# Tuning a minibinder against a rotifer fibronectin type-III protein

The starting design was a 69-residue minibinder that laid a short strand along a strand of its target, with helices resting on the neighbouring surface. The target was a fibronectin type-III domain-containing protein from Rotaria sp. Silwood1, possibly just one domain of it.

Target: MLMNFKIIGNVVFQSDYFSHRTFRLPPQTPPQYVSIRQPEREKDKRVRLFGNVYVYKLEVEWRGISTSSDEEPLEGYMVKVWEQYQSIRNATIYYVDGSQYTVMIDNLHKNRNYKLRVQAWSLGGEGKYSSPAKEFRFGEL

Starting binder: MKYHRMTDAFLQKIRRRLGMSDEEFRRFKRLEEKVKRGEASPAERERFEAMVILSALKAREARRARRRQ

Predicted starting complex, target first:
Amino acid sequence: MLMNFKIIGNVVFQSDYFSHRTFRLPPQTPPQYVSIRQPEREKDKRVRLFGNVYVYKLEVEWRGISTSSDEEPLEGYMVKVWEQYQSIRNATIYYVDGSQYTVMIDNLHKNRNYKLRVQAWSLGGEGKYSSPAKEFRFGEL
Amino acid sequence: MKYHRMTDAFLQKIRRRLGMSDEEFRRFKRLEEKVKRGEASPAERERFEAMVILSALKAREARRARRRQ
């Protein structure tokens, strides 16, 4: 994400807007009350001629944040999910609109331990991570 | 390979802010799919990210213009 903002910032700074105008602060309030639940198990039937495909998903929910006048207005949230022994730099990232406070995550390996954090983001950059990282095991039943 | 996904609500917000036509939005969604699958070139990824940020910049400018009244 940091490289993304730098690239976009460079494009903006190449315009006649050279007043060294920096963006206001990123969101300073971490999302709170992060919870993860496994919805009631369902068959997600993408019908192939000869079988059912089952998809397992987890629902992540958090409390939305407000921003102050010193911060850029909220653009959205990032939900970052990674395996317990990996770096957050390798996380799978879900980009969620700022009007939403939930997302379904998938493509997890059974019986593995994961960590999860949520942060808000804006033109000011990435906000503070929810803390501590949520730890969970995606497992059968 | 890093993977990310945008919600439909987020994509629709970008479309509204940038005034995308149906064809422009279809191209944008195809580009997002390439980025999501890790199949986008560096230039394609940069273009995608620029559109996301331009959406936010346009909204910021619109808010500032309303304040001038």
């Amino acid at each position: 994400m940091l490289m993304n903002f730098k690239i976009i910032g460079n494009v903006v700074f190449q315009s006649d807007y050279f007043s060294h105008r920096t963006f206001r602060l990123p969101p300073q309030t971490p999302p709170q009350y992060v919870s993860i639940r496994q919805p009631e198990r369902e068959k997600d039937k993408r019908v192939r001629l000869f079988g059912n495909v089952y998809v397992y998903k987890l629902e992540v929910e958090w409390r939305g944040i407000s921003t102050s006048s010193d911060e850029e207005p909220l653009e959205g949230y990032m939900v970052k999910v990674w395996e317990q022994y990996q770096s957050i730099r390798n996380a799978t990232i879900y980009y969620v609109d700022g009007s939403q406070y939930t997302v379904m995550i998938d493509n997890l390996h059974k019986n593995r331990n994961y960590k999860l954090r949520v942060q808000a983001w804006s033109l000011g950059g990435e906000g503070k991570y929810s803390s501590p990282a949520k730890e969970f095991r995606f497992g059968e039943l | 390979m890093k993977y990310h996904r945008m919600t439909d609500a987020f994509l629709q917000k970008i479309r509204r802010r940038l005034g995308m036509s149906d064809e422009e939005f279809r191209r944008f969604k195809r580009l997002e799919e390439k980025v999501k699958r890790g199949e986008a070139s560096p230039a394609e990824r940069e273009r995608f990210e620029a559109m996301v940020i331009l959406s936010a910049l346009k909204a910021r400018e619109a808010r500032r213009a309303r304040r001038r009244q």

Binder residues Y3, R5 and T7 formed backbone hydrogen bonds with the target's I93 and Y95. From the first helix, F10 lay against the target's Y95, D97 and W121, while K13 and R17 reached its E75. From the third helix, A56, L57 and R60 gathered around the target's L123.

All structures and binding effects here came from computation, not experiment. Each trial made one replacement in the binder and was compared with the reference, the best design up to that point.

Trial 1. K13P made the modelled interaction much weaker, and no reliable pose emerged. The lysine had formed salt bridges with the target's E75 and D97 and a hydrogen bond to the E75 backbone. Proline can do neither and tends to disrupt helices, so both effects may have contributed.

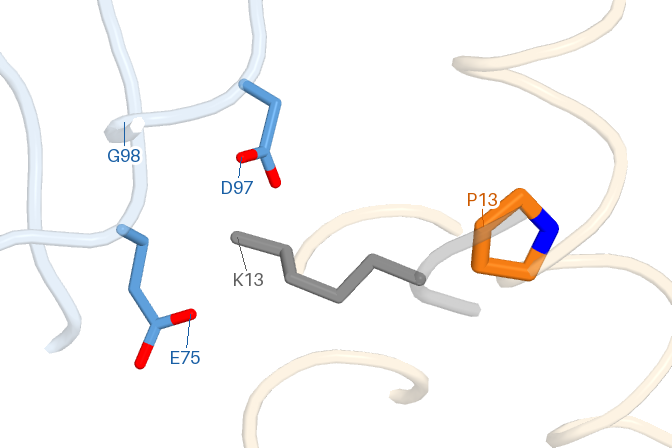
K13P beside target E75, D97 and G98, with the old side chain gray, the new one orange and target residues blue. In every panel, a dashed line is a polar contact in that particular model; only those that persist from model to model count as bonds in the text.

Trial 2. With V52E, the modelled interaction weakened sharply and the binder's placement became uncertain. The valine had only grazed the target's W121. A charged carboxylate was probably hard to accommodate in this nonpolar spot.

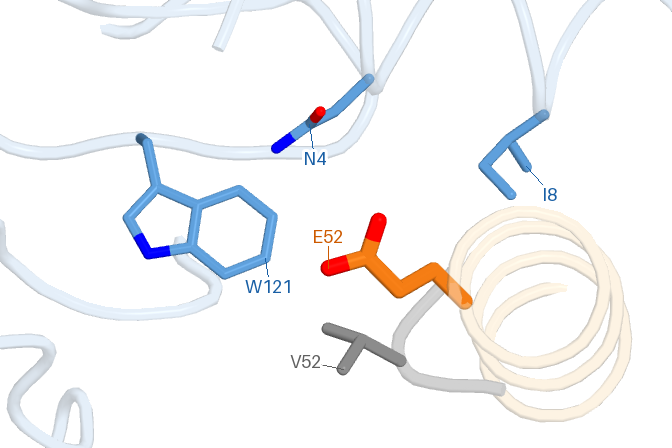
V52E laid onto the earlier design's pose, with target N4, I8 and W121.

Trial 3. R5L weakened the modelled interaction. Leucine kept the backbone hydrogen bonds to the target's I93 and Y95 and still rested on Y94, but lost arginine's salt bridge with D106. This trial alone could not separate the effect of charge from that of shape.

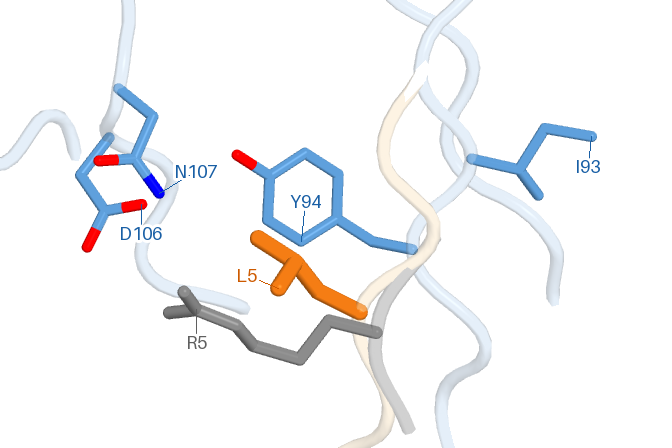
R5L with target I93, Y94, D106 and N107.

Trial 4. R63W gave a weaker modelled interaction. Tryptophan kept arginine's contact with the target's P73 and added one with R24, while binder R60 settled against target E72. The contacts grew, so they did not explain the decline.

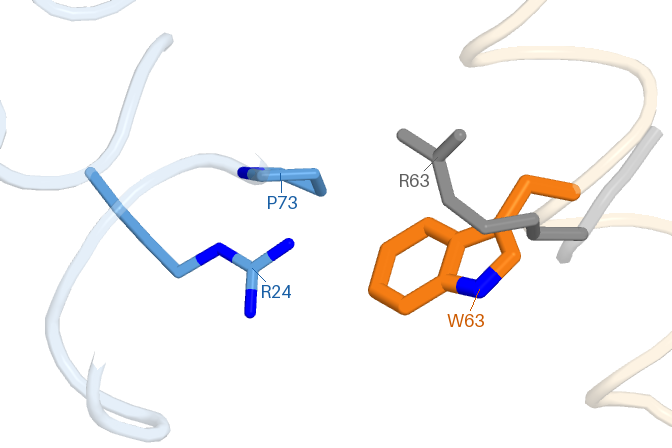
R63W near target R24 and P73.

Trial 5. The modelled interaction got weaker with R60H. Histidine touched the target's F23 and L123, but arginine's salt bridge with E72 was gone, a plausible cost of a shorter, mostly neutral side chain. The binder also shifted, gaining scattered contacts while Y3 lost its backbone bond to target I93.

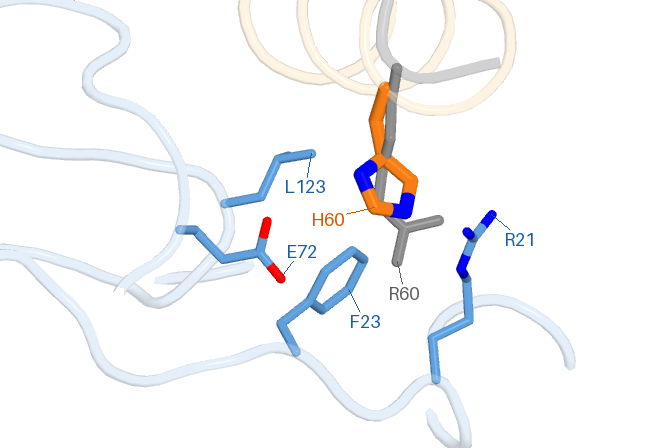
R60H among target R21, F23, E72 and L123.

Trial 6. E49K left the modelled interaction about the same. Neither side chain touched the target consistently, which may be why reversing the charge was tolerated. The pose moved, trading contacts at binder Y3 and H4 for new ones from K36 and F48 to the target's Y94 and Y95, respectively. The reference stayed.

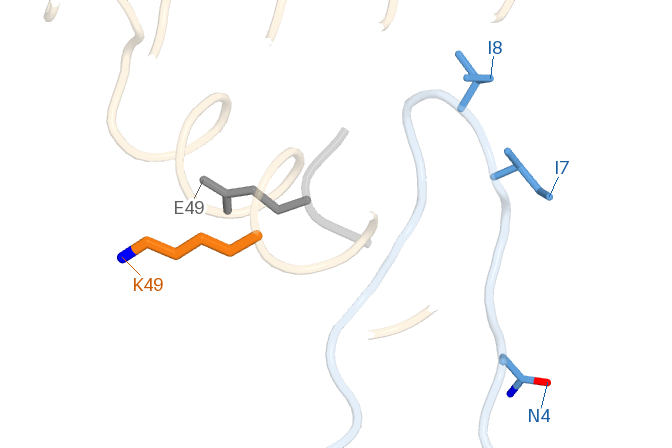
E49K with target N4, I7 and I8.

Trial 7. R60V also produced a weaker modelled interaction. Valine still leaned on the target's L123 but could not pair with E72. Two different replacements had now lost that salt bridge and fared worse, suggesting that arginine's reach and charge mattered.

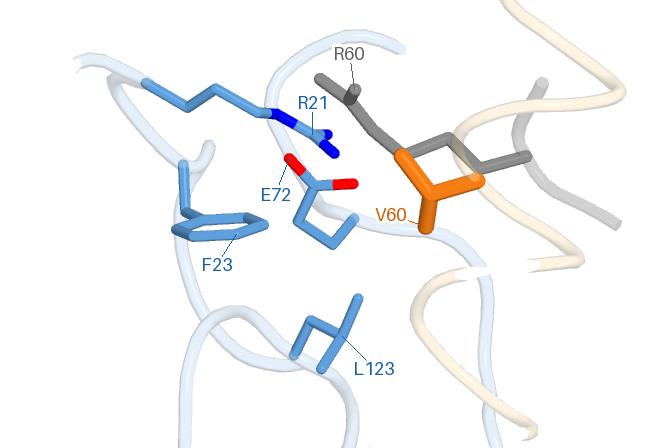
R60V with target R21, F23, E72 and L123.

Trial 8. After I53L, the modelled interaction was weaker. Isoleucine in the third helix had just brushed the target's L123, whereas leucine rested on its I8. The two are equally large, so branching may have mattered, but the contacts gave no clear cause.

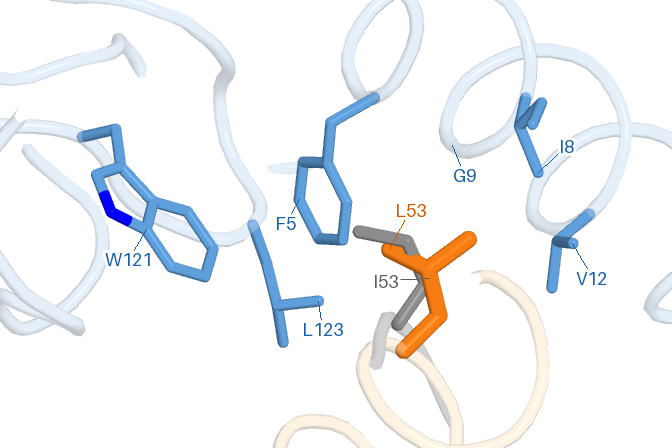
I53L near target F5, I8, W121 and L123.

Trial 9. R17A left the modelled interaction far weaker, with no dependable pose. Arginine had formed a salt bridge with the target's E75, which alanine's methyl group cannot supply. Since alanine suits helices well, losing the long, charged side chain was the likely cause.

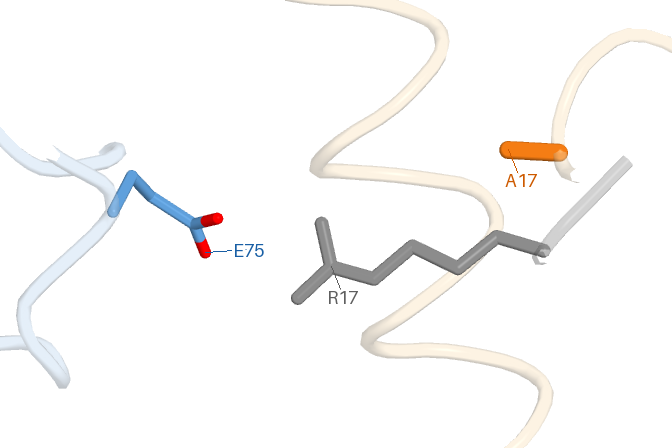
R17A and target E75.

Trial 10. L57I made the modelled interaction weaker. Leucine had nestled against the target's F23 and L123. Isoleucine met its Y17 instead, the pose shifted, and binder Y3 came away from target T92. Branching closer to the backbone apparently fitted this hydrophobic patch less well.

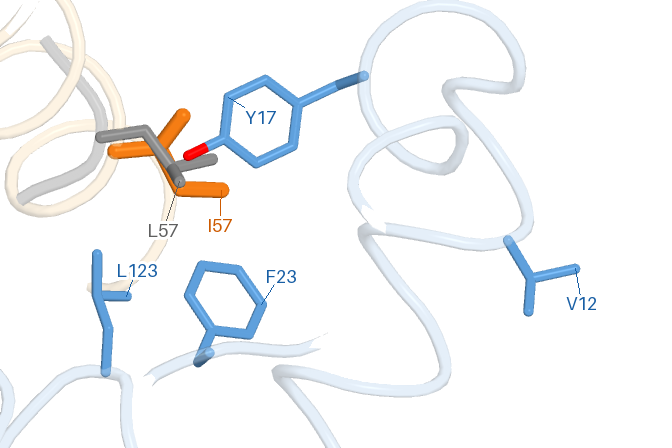
L57I with target V12, Y17, F23 and L123.

Trial 11. A much weaker modelled interaction followed A56K, and the complex had no convincing arrangement. Alanine had sat against the target's E75 and L123. Although an acid was nearby, there was probably too little room for a long lysine.

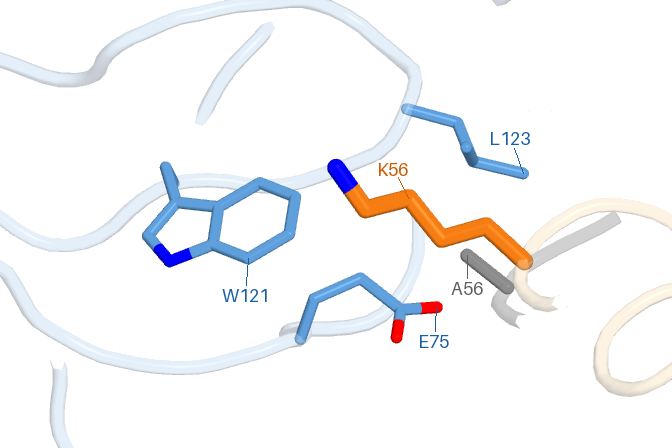
A56K beside target E75, W121 and L123.

Trial 12. L57F weakened the modelled interaction greatly, leaving the pose unresolved. A rigid aromatic ring may have crowded the spot leucine had filled against the target's F23 and L123. Together with the isoleucine result, this suggested that shape counted as well as hydrophobicity.

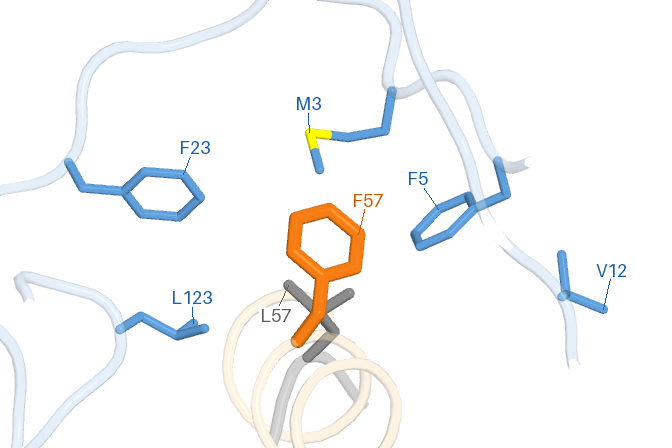
L57F among target F5, V12, F23 and L123.

Trial 13. R5I made the modelled interaction stronger and became the reference. Like leucine, isoleucine kept the backbone bonds and the contact with target Y94 while giving up D106, so that salt bridge was dispensable. Beta-branched residues favor strands, which may explain the difference from leucine. Binder K2 also reached target N90 and H4 hydrogen-bonded to target Y95, though Y3 left target T92.

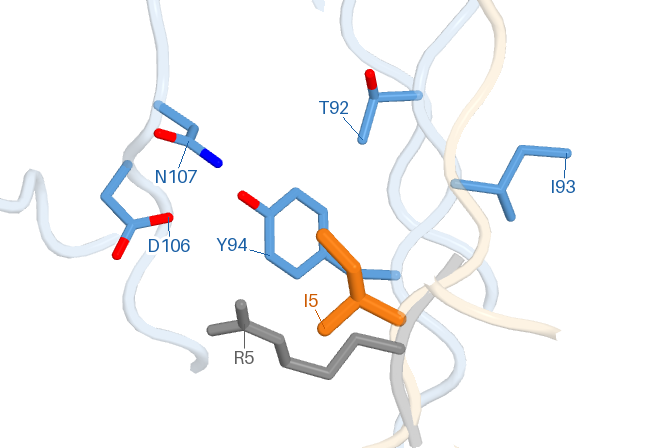
R5I with target T92, I93, Y94 and D106.

Trial 14. With F10Y, the modelled interaction got weaker. The ring stayed on the target's D97 and W121, left Y95, and gained a hydrogen bond to E75. Meanwhile binder K13 lost its bond to the E75 backbone, and K2 lost contact with target R89 and N90. The added hydroxyl may have disturbed more than it contributed.

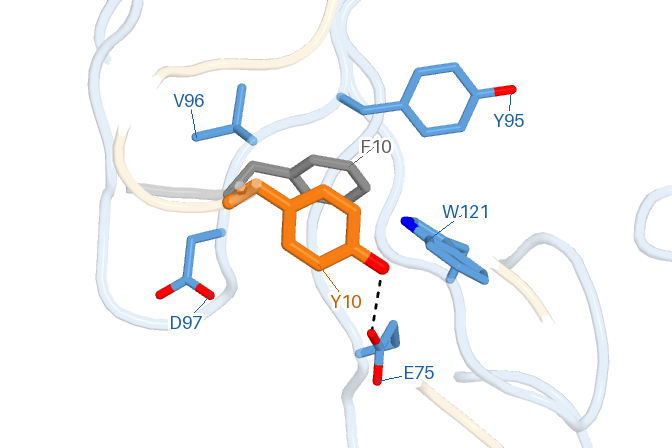
F10Y beside target E75, Y95, D97 and W121.

Trial 15. M6Y strengthened the modelled interaction and joined R5I in the reference. Both methionine and tyrosine lay against the target's Y95, so the contacts alone did not explain the gain. A flat ring may cover that aromatic neighbour better, and tyrosine also suits strands.

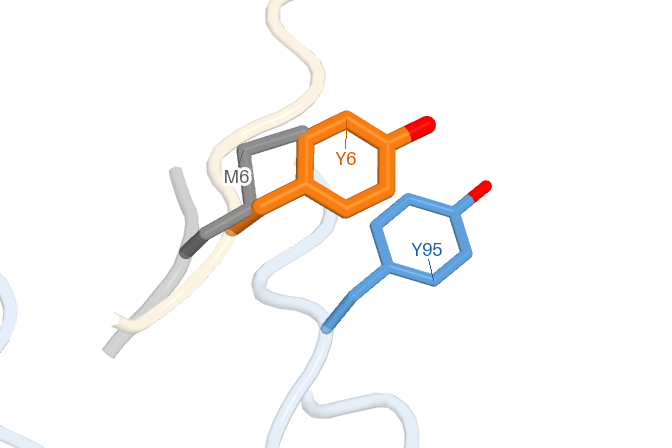
M6Y and target Y95.

Trial 16. The modelled interaction became far weaker with I53P. Neither residue had a lasting target contact, yet the pose shifted and binder A9, K13 and A56 lost their packing against target Q100, D97 and E75, respectively. Proline probably distorted the third helix, with effects across the interface.

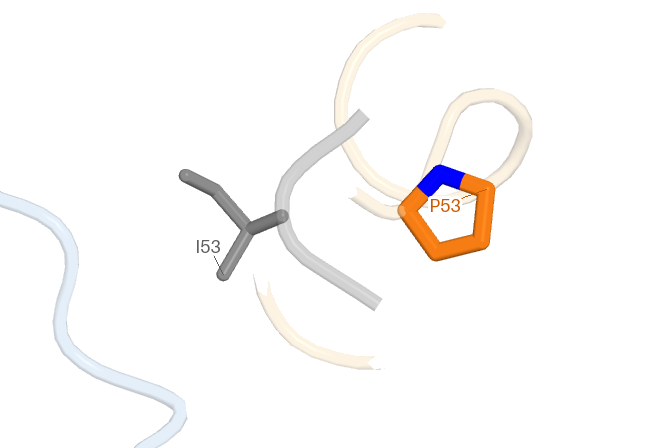
I53P with the old binder laid onto the new pose and no target residue close enough to draw.

Trial 17. A56P made little difference to the modelled interaction and was not kept. Proline preserved alanine's contacts with the target's E75 and L123, although binder K13 lost its bonds to E75 and F10 left target D97. Unlike lysine, this compact residue seemed to fit.

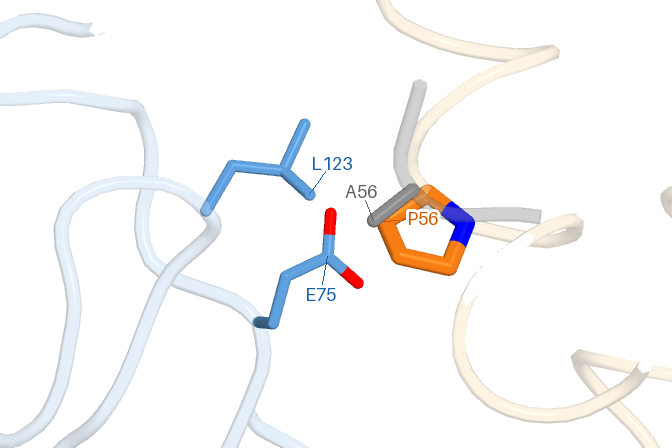
A56P against target E75 and L123.

Trial 18. Y3I left the modelled interaction essentially unchanged, so tyrosine stayed. The backbone bond to the target's I93 survived, and isoleucine added contact with T92 while binder K2 lost N90. This position appeared to work mainly through its backbone.

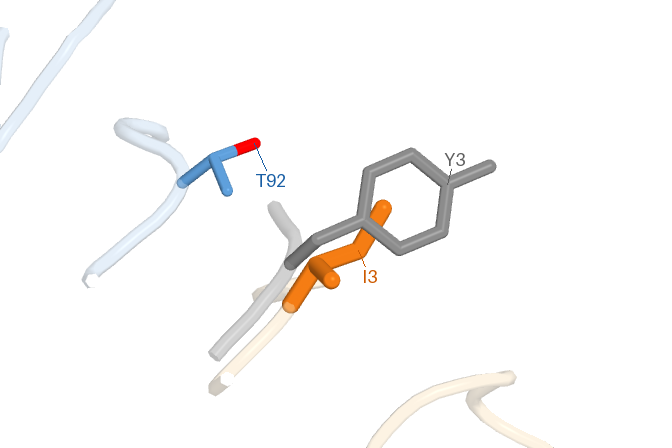
Y3I next to target T92.

Trial 19. With H4K, the modelled interaction held about level, and the reference stood. Lysine lost histidine's hydrogen bond to the target's Y95 but still lay against the ring, suggesting that the bond added little.

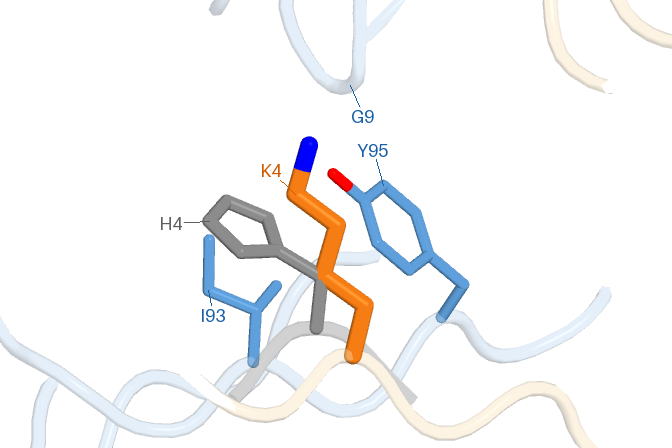
H4K with target G9, I93 and Y95.

The best design overall came from trial 15 and carried R5I and M6Y. Its modelled interaction was much stronger than the starting design's, and its interface was predicted with confidence.

Final binder: MKYHIYTDAFLQKIRRRLGMSDEEFRRFKRLEEKVKRGEASPAERERFEAMVILSALKAREARRARRRQ

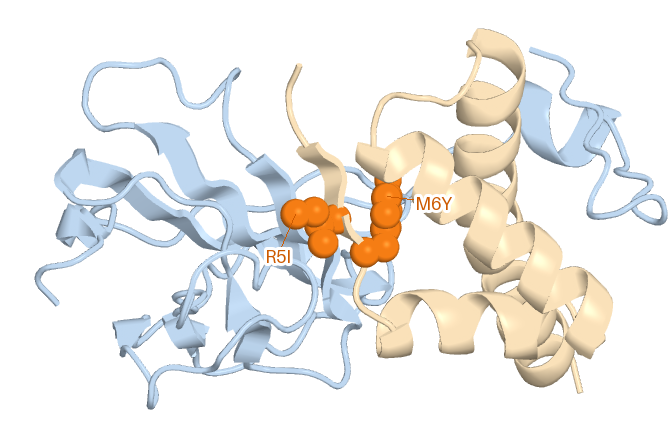
The final complex, with the target pale blue, the binder pale orange and the changed side chains as orange spheres.

The predictions favored a binder strand paired with the target's I93 and Y95 through the backbones of positions 3, 5 and 7. Both gains came there: beta-branched isoleucine at 5 against target Y94, and aromatic tyrosine at 6 against target Y95. Positions 3 and 4, like 49 outside the steady contacts, each tolerated a different side chain.

On the helices, the predictions favored long, positive side chains at 13, 17 and 60, facing the target's acidic E75, D97 and E72. They also preferred phenylalanine at 10 against target W121, a compact residue at 56, and leucine at 57 against target F23 and L123, with V52, I53 and R63 left alone. The changes to avoid were proline at 13 or 53, a negative charge at 52, a long side chain at 56, a reshaped one at 57, and removal of the charge at 17 or 60.